Tuning a minibinder against a DUF4296 protein

The target was a bacterial DUF4296 domain-containing protein, with this sequence: MKSLHLLALPLITLTLCFANIETYGQEPEKSPEQMASEQADRLQRDLKLADHQLFFVDSVLQYNFVGMRREMEEMRKAGLQTRESYVASQKRWGQKTEEAFEKILDSDQFIRYLKISGRYRDYKKRKGIK

The site was a largely helical surface, met by a 68-residue minibinder that began as: NLTIEELNEKMAAKLLAKVRTEIEETGLSVEEVLERVAKTLKEFFPDYGKPYDDTAEEIFRSVKRTLL

Predicted complex (target, then binder):
């Protein structure tokens, strides 16, 4: 049976990547590069990405996962890593990803991305769409 | 889990597929298509760091070796 849990797997995986940063004290099981590659492959299937889109999607994810990992490590070293700073960091990097995907994806793919990633309600608020 | 080299090979394969398709559609040279890709990447990451630049350079070099 195909169910809502299949649509939630990409969202859960993305959340776990950032949650691992919040609980950081030891090395994560997967590098940001590995997590980006896996997420890009899932989005290829879920959004039916064309070849020209797939490379850019993977590149955006890798850049942003690596960037967020570095930001959280710098916060940890400075004694600034809190739940609040983690959530703020996750929001900033998620916004960067969303903005790039809006340029890479066609409108149907982008709306589907927003829905499977749990960002659609917030996007509508930010754009003033009721 | 994959090594960094294996992940770079996967990225190179994705870039290769894009480059082949664009050459077929436009008739541009390999170098022209890669320059367009580099321009697009800079639009997405206007403030990206040097470590990603080195990785991207290696991936582009790999694709050039394959096609040239």
């Amino acid at each position: 049976m195909k169910s809502l849990h299949l649509l939630a797997l990409p969202l859960i995986t993305l959340t776990l990547c950032f949650a691992n940063i919040e609980t950081y004290g030891q090395e994560p099981e997967k590098s940001p590069e590995q997590m980006a590659s896996e997420q890009a492959d899932r989005l290829q299937r879920d959004l039916k990405l064309a070849d020209h889109q797939l490379f850019f999607v993977d590149s955006v994810l890798q850049y942003n996962f690596v960037g967020m990992r570095r930001e959280m490590e710098e916060m940890r070293k400075a004694g600034l890593q809190t739940r609040e700073s983690y959530v703020a960091s996750q929001k900033r990097w998620g916004q960067k990803t969303e903005e790039a995907f809006e340029k890479i994806l066609d409108s149907d793919q982008f709306i589907r991305y927003l829905k499977i990633s749990g960002r659609y309600r917030d996007y509508k608020k930010r754009k003033g769409i009721k | 889990n994959l090594t960094i080299e294996e992940l770079n090979e996967k990225m190179a394969a994705k870039l290769l597929a894009k480059v082949r398709t664009e050459i077929e559609e436009t008739g541009l040279s390999v170098e022209e298509v890669l320059e367009r890709v580099a321009k697009t990447l800079k639009e997405f990451f206007p403030d990206y760091g040097k470590p990603y630049d080195d990785t991207a350079e290696e991936i582009f070099r790999s694709v050039k070796r394959t096609l040239l």

At the site's centre lay target Phe55, Phe56, Val60 and Tyr63, flanked by polar Glu33, Gln34, Asp41 and Asp58 and by a helix bearing Ala100, Lys103 and Ile104. Every structure and binding effect described here was computed, and none was measured. Each variant carried one binder mutation and was compared with the parent sequence, the best design up to that point.

As a result of Val37Phe, predicted affinity fell sharply. Valine, in the binder's second helix, had rested against target Phe55 and Phe56, whereas phenylalanine reached only Phe56. Binder Ile59 and Phe60 came into contact with target Phe55, and binder Lys14 lost its salt bridge to target Asp58, suggesting that the bulky ring disturbed the surrounding fit.

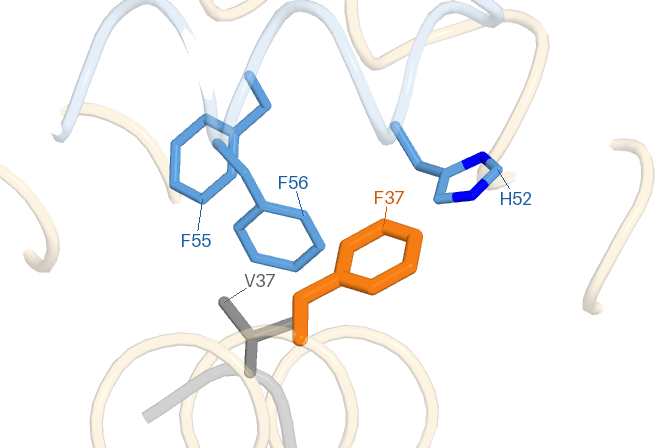
Val37Phe is shown with the old side chain gray, the new one orange, and target His52, Phe55 and Phe56 blue. Each close-up shows one of several predicted models, with close polar atoms joined by dashes; the description keeps to bonds found in a majority of the models.

Next came Met11Asp, and modelled affinity worsened greatly. This first-helix methionine had lain against target Phe55, Asp58 and Ser59, but the variant could not be placed reliably. A short carboxylate would probably give up that packing while repelling Asp58.

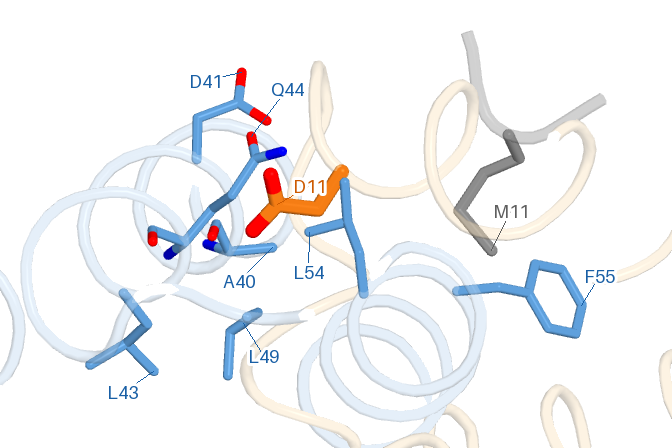
Met11Asp is laid onto the parent's pose, near target Asp41, Gln44, Leu54 and Phe55.

With Phe60Met included, the binder was expected to underperform the parent sequence. The third-helix phenylalanine had only grazed target Phe55, and methionine found no lasting contact. The salt bridge from binder Asp47 to target Lys96 also disappeared. The ring may have mattered mainly by supporting the binder's own fold.

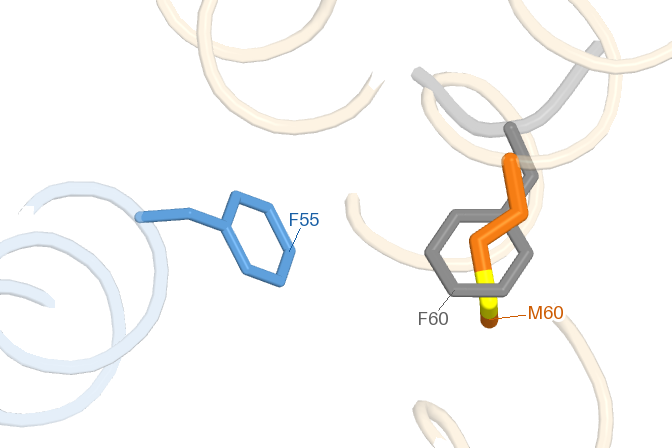
Phe60Met is shown with target Phe55.

As a result of Met11Arg, predicted affinity rose greatly. Where methionine had offered only packing, arginine formed a salt bridge with target Asp58, hydrogen-bonded to Ser59 and lay against Gln62. Binder Lys14 lost its salt bridge to target Asp41, but a long, positive side chain apparently suited this acidic spot, consistent with aspartate's poor showing. This variant became the parent sequence.

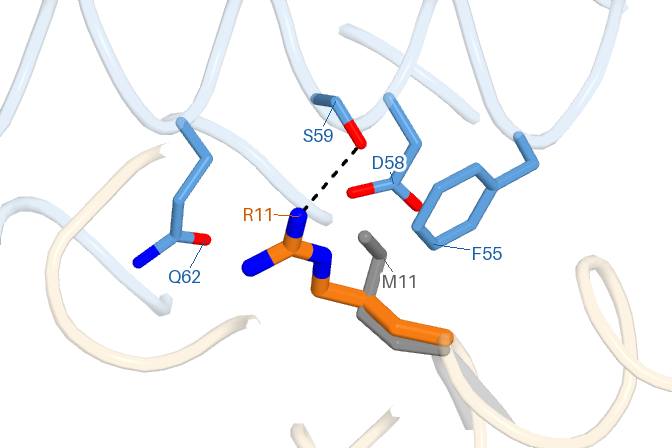
Met11Arg is shown with target Phe55, Asp58, Ser59 and Gln62.

Lys18Phe followed, and computed affinity was maintained. The first-helix lysine had touched target Phe56, and phenylalanine kept that contact while adding His52. Losses elsewhere, including a backbone hydrogen bond between binder Glu43 and target Lys103, may have offset the gain. The mutation was not kept.

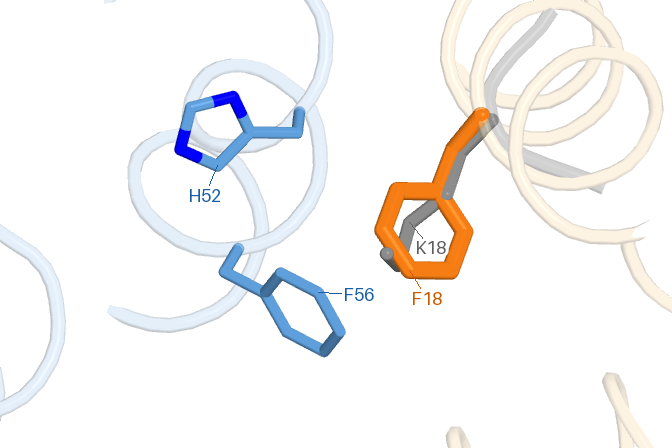
Lys18Phe is shown with target His52 and Phe56.

With Tyr48Pro included, the binder was predicted to track the parent sequence closely. Tyrosine, in the loop after the second helix, had leaned on target Tyr63, while proline made no consistent contact. That aromatic pairing seemed dispensable, though the parent sequence stayed unchanged.

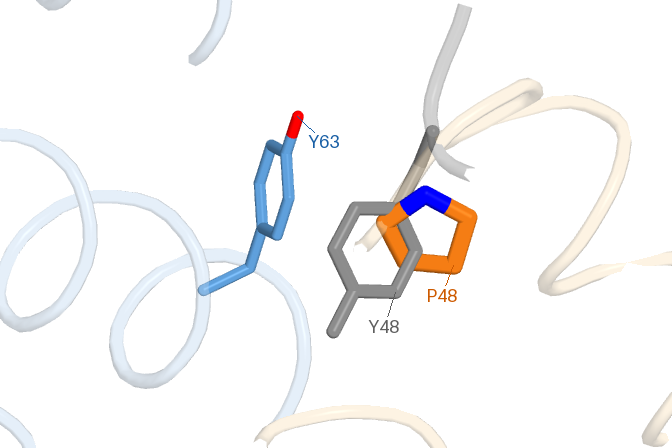
Tyr48Pro is shown with target Tyr63.

Leu7Glu caused a large drop in predicted affinity. Leucine, in the first helix, had nestled against target Glu33 and Gln34, and the variant had no dependable binding position. Charge repulsion from Glu33 is a plausible cause. Even polar residues have carbon-rich stems that a leucine can cover.

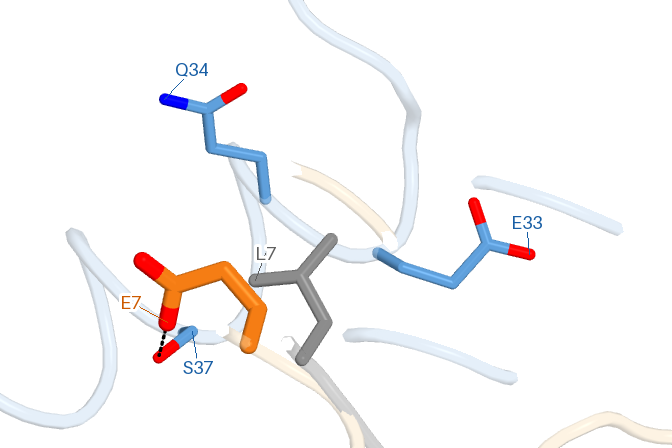
Leu7Glu is shown with target Glu33, Gln34 and Ser37.

The next mutation was Asp53Ile, and modelled affinity worsened markedly. This loop aspartate had touched target Tyr63. With isoleucine the binder's placement became uncertain, so no new contacts could be assigned. A branched, nonpolar side chain may have distorted the loop.

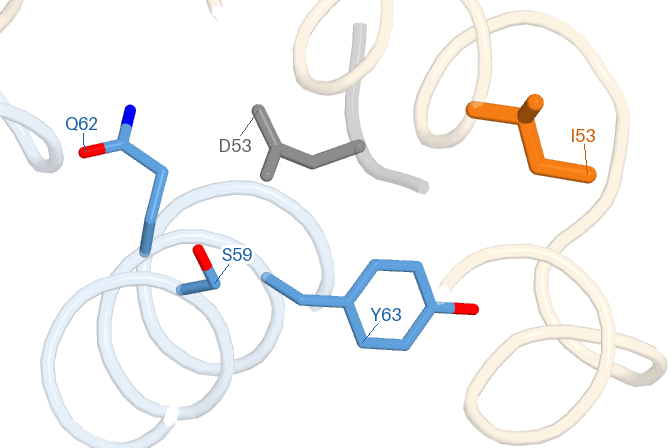
Asp53Ile is laid onto the parent's pose, near target Ser59, Gln62 and Tyr63.

Carrying Phe44Trp, the binder was expected to bind more weakly than the parent sequence. Phenylalanine, at the end of the second helix, had sat among target Phe56, Val60, Ala100, Lys103 and Ile104. Tryptophan lost Val60 and Ala100, suggesting that it was too large to settle as deeply into this mostly hydrophobic patch.

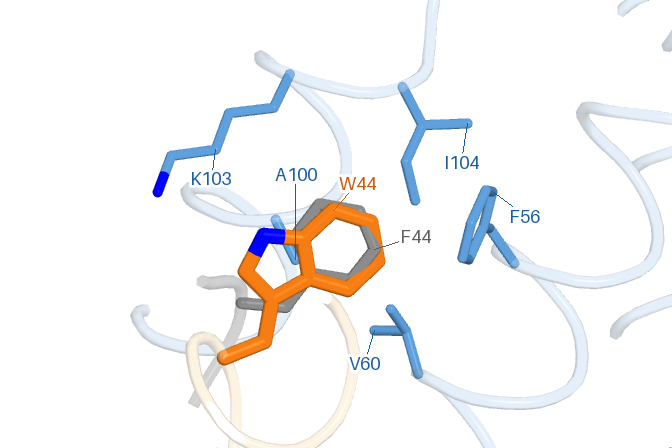
Phe44Trp is shown with target Phe56, Val60, Ala100, Lys103 and Ile104.

After Phe45Ile, predicted affinity held. The loop phenylalanine had contacted target Val60, Tyr63 and Lys96, and isoleucine retained Val60 and Tyr63. A smaller hydrophobic side chain appeared sufficient here, but the mutation was not carried forward.

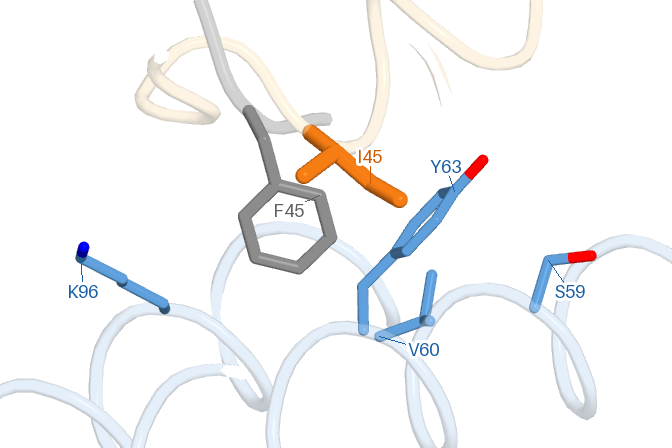
Phe45Ile is shown with target Ser59, Val60, Tyr63 and Lys96.

Then came Leu15Arg, and computed affinity worsened severely. Leucine, in the first helix, had pressed against target Phe55, and the variant could not be positioned with confidence. Unlike position 11, this spot had no acidic contact, so arginine probably brought an unpaired charge into nonpolar surroundings.

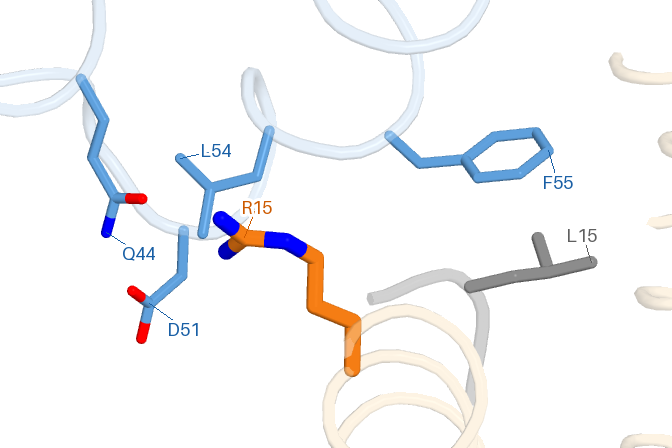
Leu15Arg is laid onto the parent's pose, near target Gln44, Asp51, Leu54 and Phe55.

With Asp53Ser included, the binder was predicted to fall far behind the parent sequence. Serine lost aspartate's contact with target Tyr63 and found no steady replacement. That alone hardly explains so large an effect. Since isoleucine also fared badly, the carboxylate may have helped shape the loop.

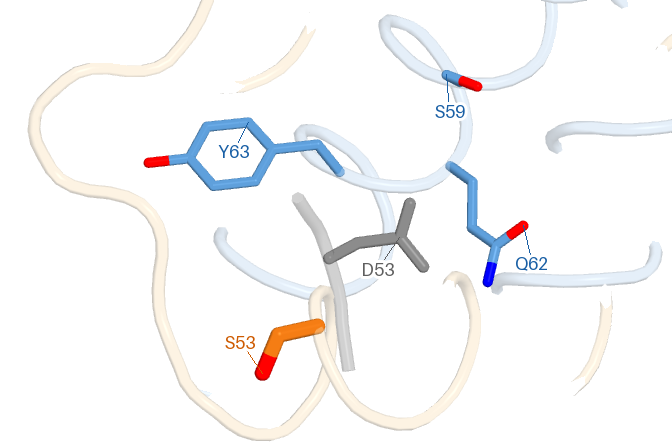
Asp53Ser is shown with target Ser59, Gln62 and Tyr63.

As a result of Leu15Ser, modelled affinity decreased steeply. Leucine had covered target Phe55, but no trustworthy arrangement emerged with serine. Both a small polar residue and a large charged one had now fared poorly, pointing to a need for hydrophobic bulk.

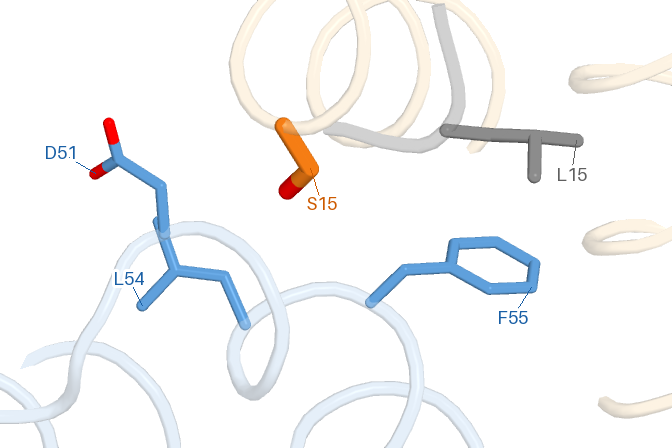
Leu15Ser is laid onto the parent's pose, near target Asp51, Leu54 and Phe55.

Tyr48Trp was tried, and predicted affinity was maintained. Tyrosine had rested on target Tyr63, whereas tryptophan only brushed Ser59 and Tyr63. Nearby, binder Asp47 gained a hydrogen bond to target Tyr63. As with proline, the position seemed tolerant, and tyrosine was retained.

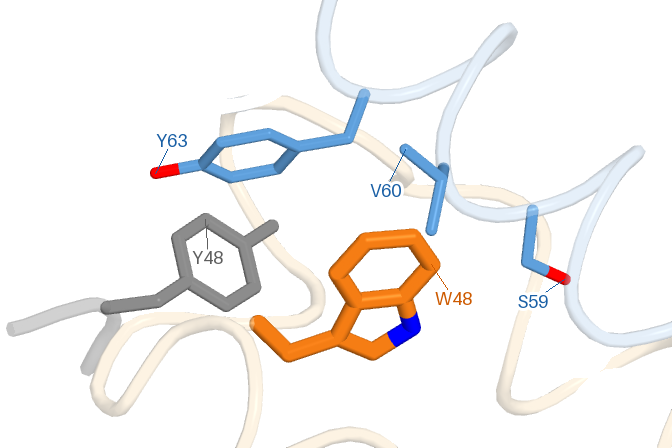
Tyr48Trp is shown with target Ser59, Val60 and Tyr63, the parent laid onto the variant's pose.

With Leu2Thr in place, the binder was expected to underperform the parent sequence by a wide margin. In the N-terminal loop, leucine had made a backbone hydrogen bond with target Gln34, which threonine scarcely reached. A side chain can influence backbone geometry, and that may have happened here.

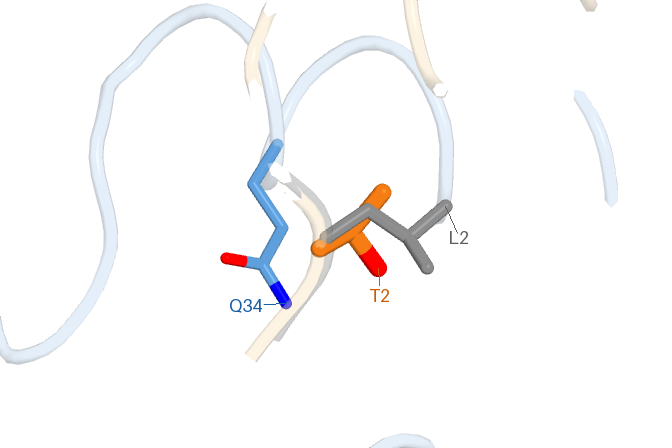
Leu2Thr is shown with target Gln34.

As a result of Ile4Gln, predicted affinity increased. Near the start of the first helix, both side chains lay against target Glu33, so the local contacts do not explain the gain, although an amide may better suit that charged neighbour. Farther away, binder Asp47 gained packing and a hydrogen bond with target Tyr63, and binder Pro51 met target Arg70. This variant, still carrying Met11Arg, became the parent sequence.

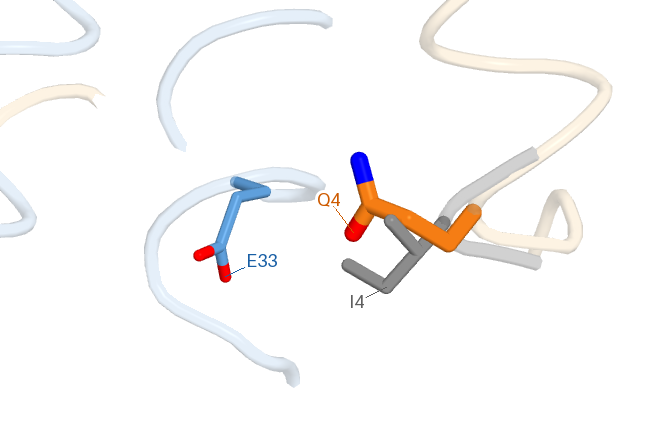
Ile4Gln is shown with target Glu33.

Phe44Leu followed, and computed affinity stayed about level. Leucine kept phenylalanine's contacts with target Phe56, Ala100, Lys103 and Ile104, while contacts elsewhere were both gained and lost. The patch apparently accepted a smaller hydrophobic residue more readily than tryptophan. The mutation was not adopted.

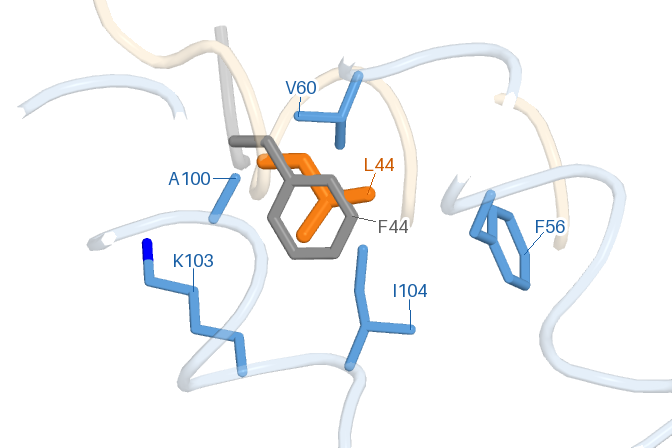
Phe44Leu is shown with target Phe56, Val60, Ala100, Lys103 and Ile104.

The best design overall was Ile4Gln/Met11Arg, which had a confidently modelled interface and was predicted to bind far better than the starting design. Its sequence was: NLTQEELNEKRAAKLLAKVRTEIEETGLSVEEVLERVAKTLKEFFPDYGKPYDDTAEEIFRSVKRTLL

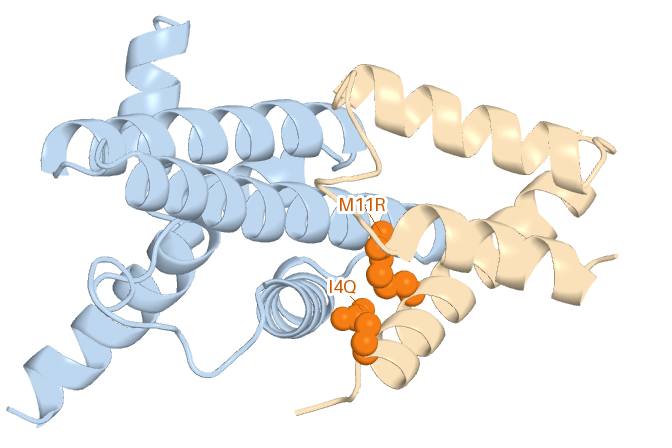
The whole complex is shown with the target pale blue, the binder pale orange, and the Ile4Gln/Met11Arg side chains as orange spheres.

For this target, the predictions favored a hydrophobic centre with well-matched polar edges. Binder Leu15 and Val37 covered the aromatic patch of target Phe55 and Phe56, while phenylalanine or leucine at binder position 44 and phenylalanine or isoleucine at 45 extended the nonpolar contact. At the edges, they favored arginine at 11, facing target Asp58 and Ser59, and glutamine at 4, beside target Glu33, along with keeping binder Leu2, Leu7, Asp53 and Phe60. Binder positions 18 and 48 tolerated the replacements tried. The predictions argued against acidic residues at 7 or 11, polar or charged ones at 15, and extra bulk at 37 or 44.